Reading a miniprotein interface with the RutC family protein PH0854

The surface our binder covers on PH0854, a RutC family protein from Simkania, is largely helical, with loops at its edges. It mixes acidic and polar side chains with a tyrosine and a few aliphatic ones. The binder, 87 residues long, meets it with several strands and their neighbouring loops. Every structure and binding effect here is computed rather than measured, and any of them may be mistaken.

Target sequence: MSEIQFVETNEAAQPLGHYSQAVIHNGVVYVATQLGIVPSKPIVVGSIEEQTYAALSNVQAILHAAGSDLTKVLKITIYLSDIQLWEQVNTVYMQFFKDHKPARGVIPCGTFHKGFQIAIDTIASL

Starting binder: EKYPVPFFLVLKSEKDAEELYEKLVKNKDKYKLGEISVAKNIILIIARSAKDENDPEEVRKALEKALKENGYEVTKSGNTLRVRPKK

Backbone model:
Amino acid sequence: MSEIQFVETNEAAQPLGHYSQAVIHNGVVYVATQLGIVPSKPIVVGSIEEQTYAALSNVQAILHAAGSDLTKVLKITIYLSDIQLWEQVNTVYMQFFKDHKPARGVIPCGTFHKGFQIAIDTIASL
Amino acid sequence: EKYPVPFFLVLKSEKDAEELYEKLVKNKDKYKLGEISVAKNIILIIARSAKDENDPEEVRKALEKALKENGYEVTKSGNTLRVRPKK
């Protein structure tokens, strides 16, 4: 039986509740949902571009701490409070992923904590 | 804890963004801007607060000055500047 490994890093937003930044099991990294929170800074809701950049930076830092990276992302789900934000989000997103094309969902939904407009779920391999 | 500080210059079109990008790259050393890239209608500038280079507040001031001197109007919110040519 393989053990569940828990990932922690100061290079990404700290958990605001009862969860880990990521867990690893059977060579798969499950990254907790990331908001556009800048680590070690007061929580400020920036523009959608700033939120997207910060959320993806958190994902990247967590994957790095897990021994993975963005090129190993298998599935990414982007939750948006307003689908009209999609073009701006996608522009920033492409700067992170470049030539890597993970399976992707873009899901319009309700509002997020403190008025954030984007949340990102990520599953990656080691 | 050295989170790189991004600045976003958002223009109406990809053509406008490429035009501005070329001007900023030509004057990168003059304005002491950090890493600069462009995708579609957005210019991304990464400021780093290490030592005496690329201080986020100095980069912000330099960007605003450069934009106004080069005939652009700017609407700002945090580190995002919505940029358009001045008539």

Each mutant is made from the reference, meaning the best design so far, and compared with it. Mutations always refer to the binder.

Mutant 1. Before we order Y3→F/V38→A/K40→L, does it hurt predicted binding? Result: Yes, severely, and the model cannot place the binder with confidence. In the reference, loop residue Y3 lies against target V38, P39, Y53 and S57, the binder's own V38 grazes target Q95, and K40 rests on target M94. A hydroxyl, some bulk and a charge disappear together, so we cannot tell which matters.

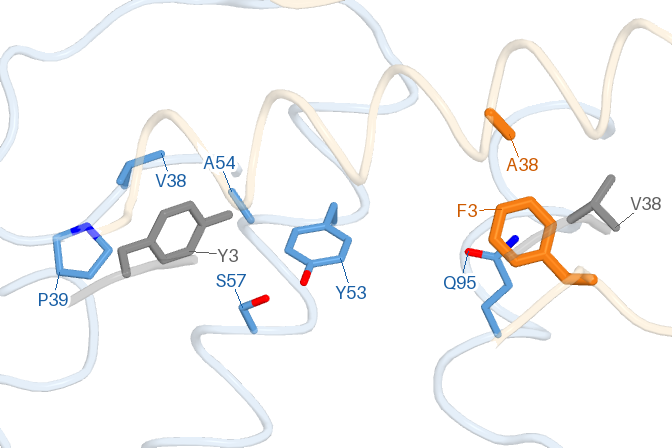
Y3→F and V38→A on the reference pose near target V38, P39, Y53 and Q95, with old side chains gray, new ones orange and target residues blue. Here and below, any dashes link polar atoms that lie close in one sampled model; the text goes by what most predictions agree on, which may be fewer bonds.

Mutant 2. Would E1→V/L9→I/A39→K hurt the binder's grip? Result: No, it is predicted to improve it, and this becomes the reference. On the second strand, A39 reaches only target Q95, whereas lysine lies against T91, M94 and Q95. Its long carbon chain plausibly covers more of that helix. Positions 1 and 9 make no steady contact before or after, but their share of the gain cannot be separated out.

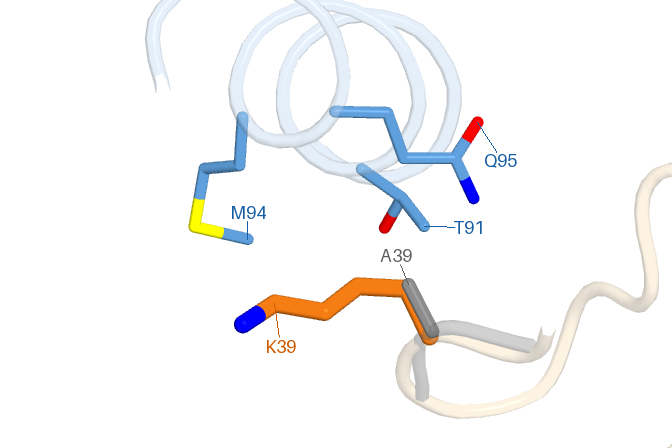
A39→K beside target T91, M94 and Q95.

Mutant 3. Which label fits P4→S/P6→E/S77→F: beneficial, detrimental or neutral? Result: Strongly detrimental, by prediction. Position 4 loses its faint touch on target Y53, while E6 still packs there as proline did. Position 77 trades a brush with target E50 for packing on G46 and S47. Removing two prolines may loosen the chain, and E6 brings negative charge toward an already acidic surface.

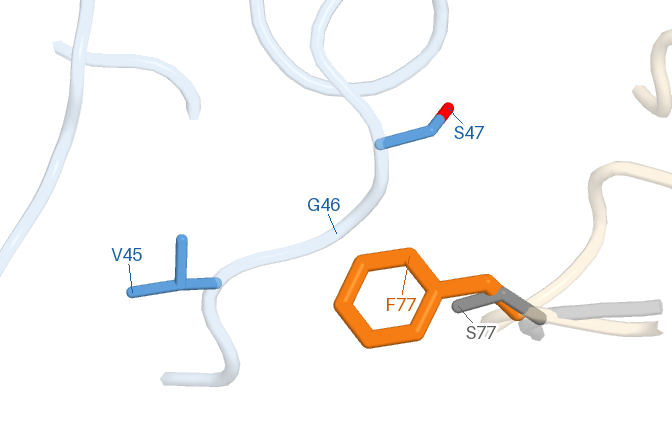
S77→F beside target V45, G46 and S47.

Mutant 4. Should we prioritize P4→R? Result: Yes, computed binding rises, and we carry it forward. Arginine only skims target Y53, as proline does. The changes appear nearby: binder V1 now packs on target H64, and Y3 adds target A54. The substitution perhaps lets this N-terminal loop settle more closely along the helix.

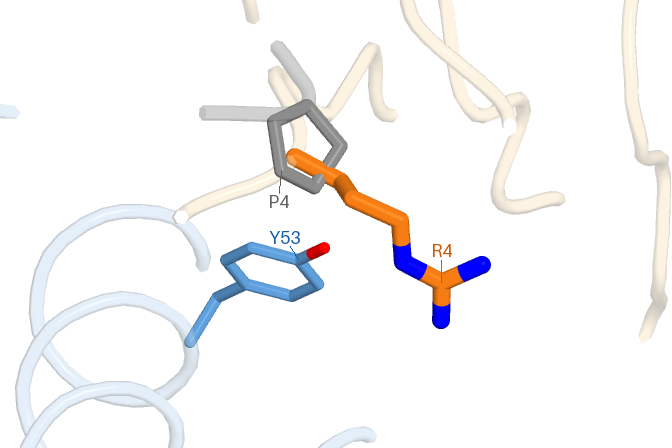
P4→R beside target Y53.

Mutant 5. Would you expect K2→P/F8→R/T80→Q to help the binder engage? Result: No, it should hinder engagement greatly, and no reliable pose emerges. K2 hardly reaches target E11, but the other two are well connected. F8, on the first strand, covers target E49, E50 and Y53, and T80, on the fifth, hydrogen-bonds to target S47 and E50. Arginine may be a poor substitute for the ring, or glutamine too long for those bonds.

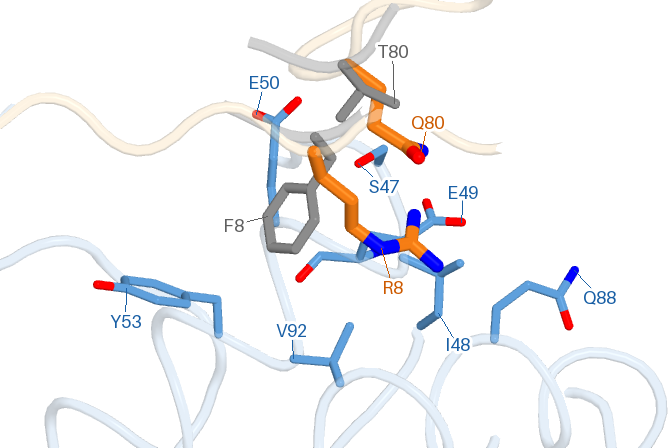
F8→R and T80→Q on the reference pose, near target S47, E49, E50 and Y53.

Mutant 6. Is V1→G a downgrade from the reference? Result: Yes, a predicted downgrade. Valine packs on target H64, while glycine holds no steady contact, and binder Y3 also loses target P39 and A54. This single change suggests that a side chain at the very tip helps seat the loop behind it.

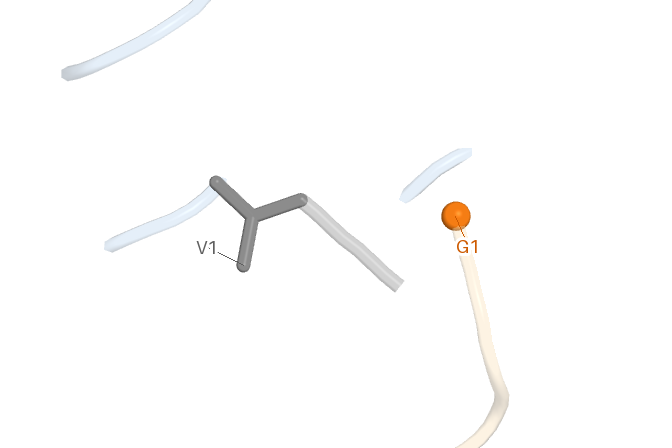
V1→G, with the old binder laid onto the new pose and no target residue near enough to draw.

Mutant 7. Before S37→H goes on the order sheet, does it hurt binding? Result: No, it is computed to be essentially neutral, and serine stays. Both side chains make only glancing contact with target Q95 from the second strand. Binder L44 loses target Q95 and I46 loses target Y53 without evident cost, so a lost contact need not mean a poorer design.

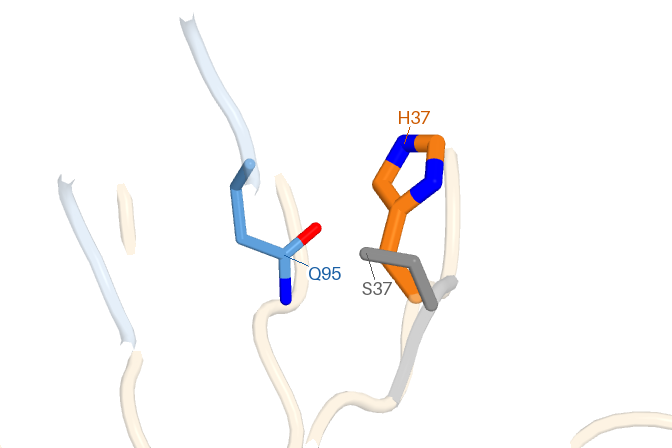
S37→H beside target Q95.

Mutant 8. Would Y3→T/P6→A/I42→L weaken the grip? Result: Yes, the modelled grip is far weaker. Y3 spans target V38, P39, Y53, A54 and S57, and threonine holds none of them. Binder V1 also leaves target H64. A6 still meets target Y53, and L42 keeps target T91 but gives up E49. The missing aromatic ring is the likeliest cause, though it is not tested alone.

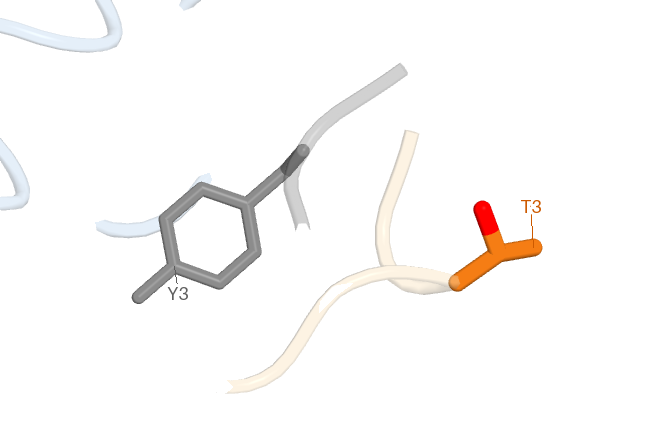
Y3→T, with the old binder laid onto the new pose and no target residue within drawing range.

Mutant 9. Beneficial, detrimental or neutral: which is V1→Q/I42→Y/I46→P? Result: Detrimental, with a large predicted loss. New hydrogen bonds do form: Q1 makes a backbone bond with target E11 in place of packing on H64, Y42 bonds to target E49, and Y3 to target N58 and the A54 backbone. Binder V5 also gains target E50. Yet binder positions 3, 44 and 46 all lose target Y53. Proline may distort the third strand, and the polar gains apparently cannot repay the lost packing.

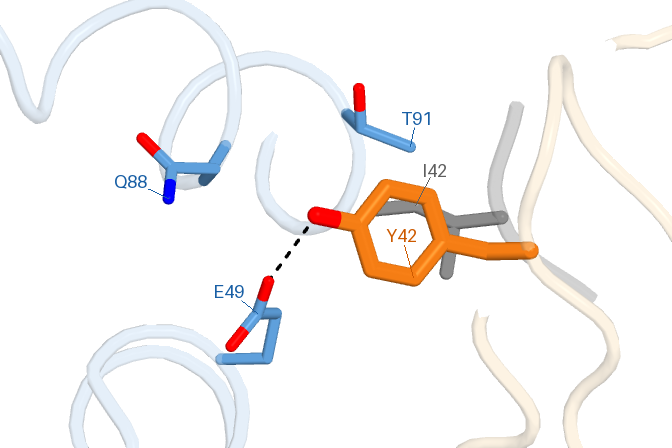
I42→Y beside target E49, Q88 and T91.

Mutant 10. Should Y3→L/F8→L/T80→F be high on our list to make? Result: No, predicted binding falls steeply, and the pose is uncertain. Both rings that lie against target Y53 become smaller leucines, and phenylalanine lacks the hydroxyl T80 offers to target S47 and E50. Being hydrophobic is probably not enough for these positions.

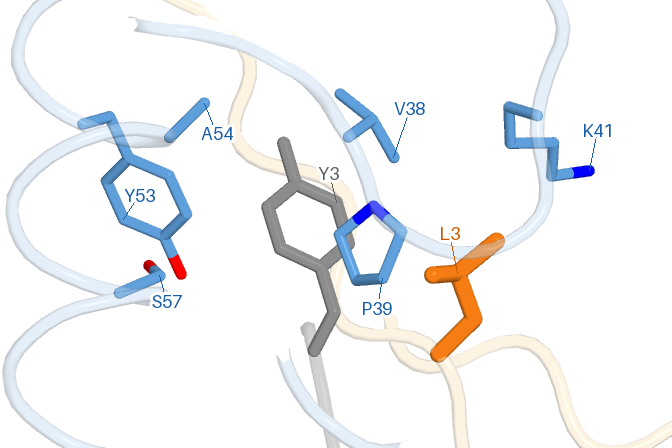
Y3→L on the reference pose, near target V38, P39, Y53, A54 and S57.

Mutant 11. Do you expect K2→R/P6→A/K39→S to help engagement? Result: No, it is expected to hinder it badly, leaving no dependable placement. Position 2 keeps its charge, but P6 loses the ring that rests on target Y53, and serine is probably too short to span target T91, M94 and Q95 as K39 does. The blame may be shared.

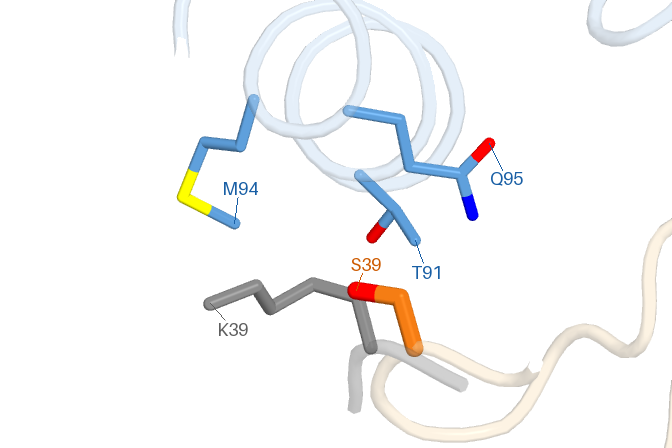
K39→S beside target T91, M94 and Q95.

Mutant 12. Should we count Y3→K/R4→M/F8→H as a downgrade? Result: Yes, a major one in the prediction, with no trustworthy pose. Y3 and F8 both pack on target Y53 in the reference, and R4 grazes it. A flexible, charged lysine and a smaller, more polar histidine probably cover that area poorly. The effect of methionine cannot be picked out.

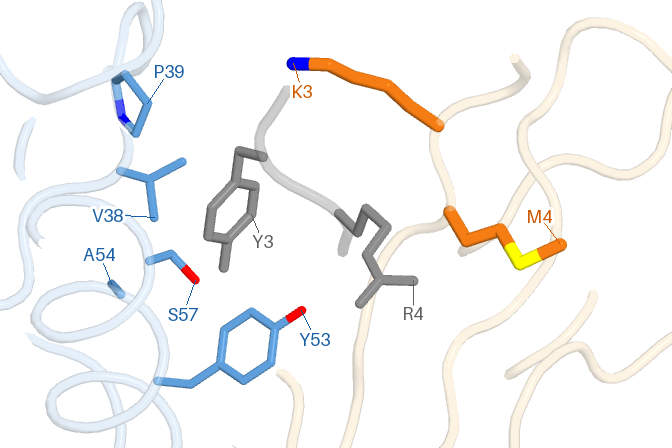
Y3→K and R4→M on the reference pose, near target V38, P39, Y53 and S57.

Mutant 13. Before ordering F8→E/S37→N/K39→Q, should we fear for binding? Result: Yes, computed binding suffers heavily, and the model settles on no clear pose. Glutamate would replace a ring beside target E49 and E50, where like charges should repel. The milder changes, at positions 37 and 39, both face target Q95 and may also contribute.

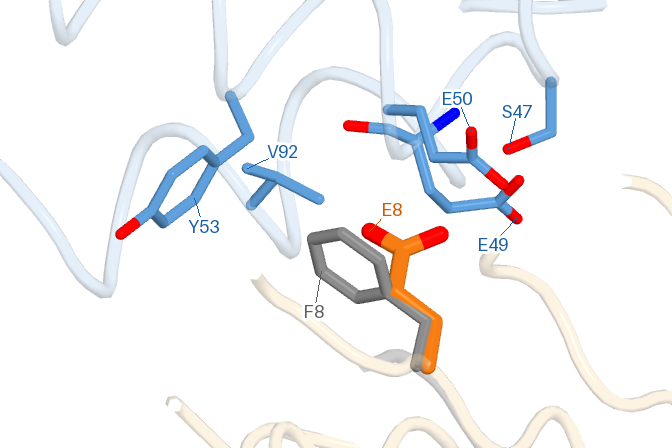
F8→E on the reference pose, near target E49, E50, Y53 and V92.

Mutant 14. Would K2→R/R4→F/N79→G loosen the binder's hold? Result: Yes, it is predicted to loosen it greatly. R2 stays marginal at target E11, and F4 makes a backbone hydrogen bond with target Y53. However, loop residue 79 loses its backbone bond with target E50 and now only brushes it. Glycine may make that loop too flexible, and losing arginine's charge could also count.

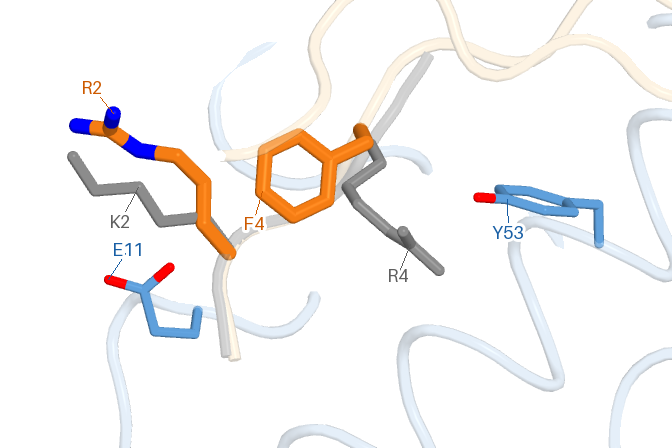
R4→F and K2→R beside target Y53 and E11.

Mutant 15. What label would you give R4→E/N79→G/T80→V? Result: Highly detrimental, as modelled, and the binder's position is unresolved. Valine has threonine's shape but no hydroxyl for target S47 and E50, while glycine again replaces N79, which also bonds to E50. Position 4, near target Y53, reverses its charge. Any of these could be responsible.

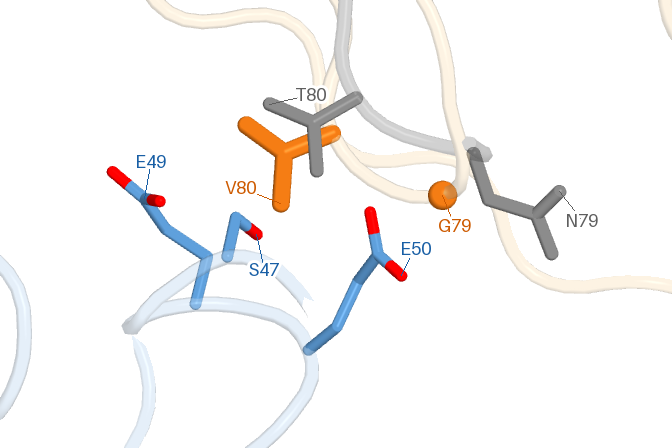
T80→V and N79→G on the reference pose, near target S47, E49 and E50.

Mutant 16. Does E18→K/N54→K/A66→L deserve priority? Result: Yes, predicted binding rises, and this becomes the reference. The three positions lie one in each of three binder helices, and none touches the target steadily before or after, so their contacts do not explain the gain. Added positive charge might suit the acidic site, or leucine might steady the fold, but both are guesses.

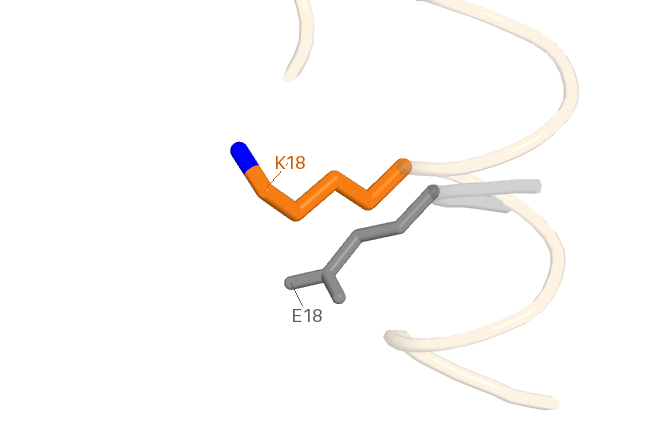
E18→K, with no target residue close enough to show.

Mutant 17. Would you expect R4→I/L44→N/N79→K to aid engagement? Result: No, it should impair engagement severely, and no pose is convincing. In the present reference, R4 has a backbone hydrogen bond with target Y53, and N79 has one with target E50. L44, on the third strand, packs on target Y53 and Q95, a job for which polar asparagine seems ill suited. The loop changes may disturb the backbone bonds too.

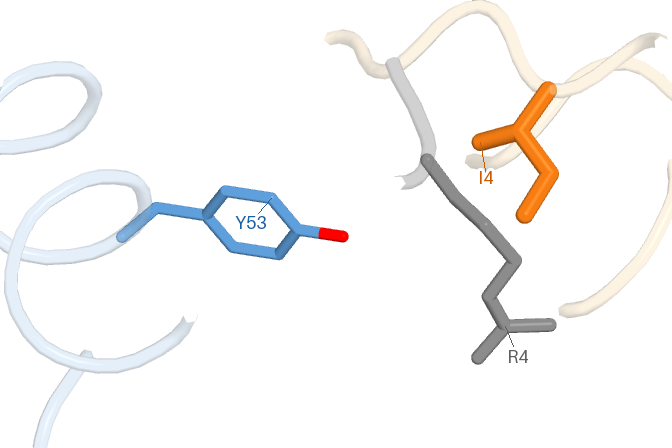
R4→I on the reference pose, beside target Y53.

The best design is mutant 16, which carries E1→V/P4→R/L9→I/E18→K/A39→K/N54→K/A66→L. It is predicted to bind far better than the start, with a confidently modelled interface.

Final binder: VKYRVPFFIVLKSEKDAKELYEKLVKNKDKYKLGEISVKKNIILIIARSAKDEKDPEEVRKALEKLLKENGYEVTKSGNTLRVRPKK

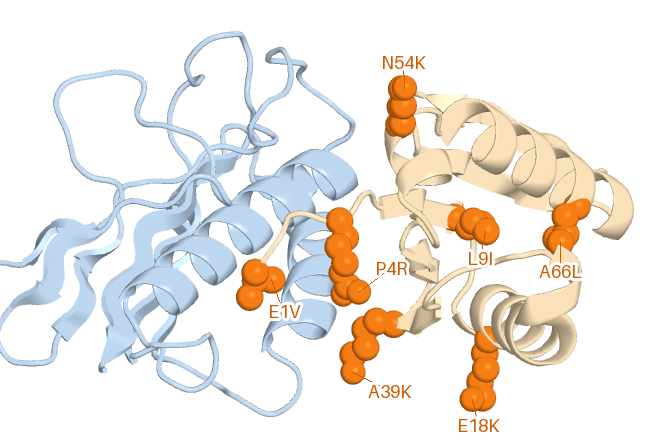
The whole final complex, with the target pale blue, the binder pale orange and side chains that differ from the start as orange spheres.

So what does this target want? The predictions favor a hydrophobic collar around target Y53: aromatic rings at binder positions 3 and 8, supported by P6, L44 and I46. They favor arginine over proline at position 4, and valine over glycine at position 1, where it rests on target Q60 and H64. Along target T91, M94 and Q95, they favor a long side chain such as K39, with I42 packing nearby and S37 hydrogen-bonding to Q95.

At the polar edge, the favored design keeps T80's hydroxyl for target S47 and E50 and N79's backbone bond with E50. Binder R82 and K40 form salt bridges with target E49 and E87, respectively.

The predictions disfavor shrinking or charging the two aromatic residues, adding acids near the target's glutamates, putting proline at position 46 or glycine at 79, and trading packing on target Y53 for extra hydrogen bonds. Most of these preferences come from combined mutations, so they say more about patches than about any one residue.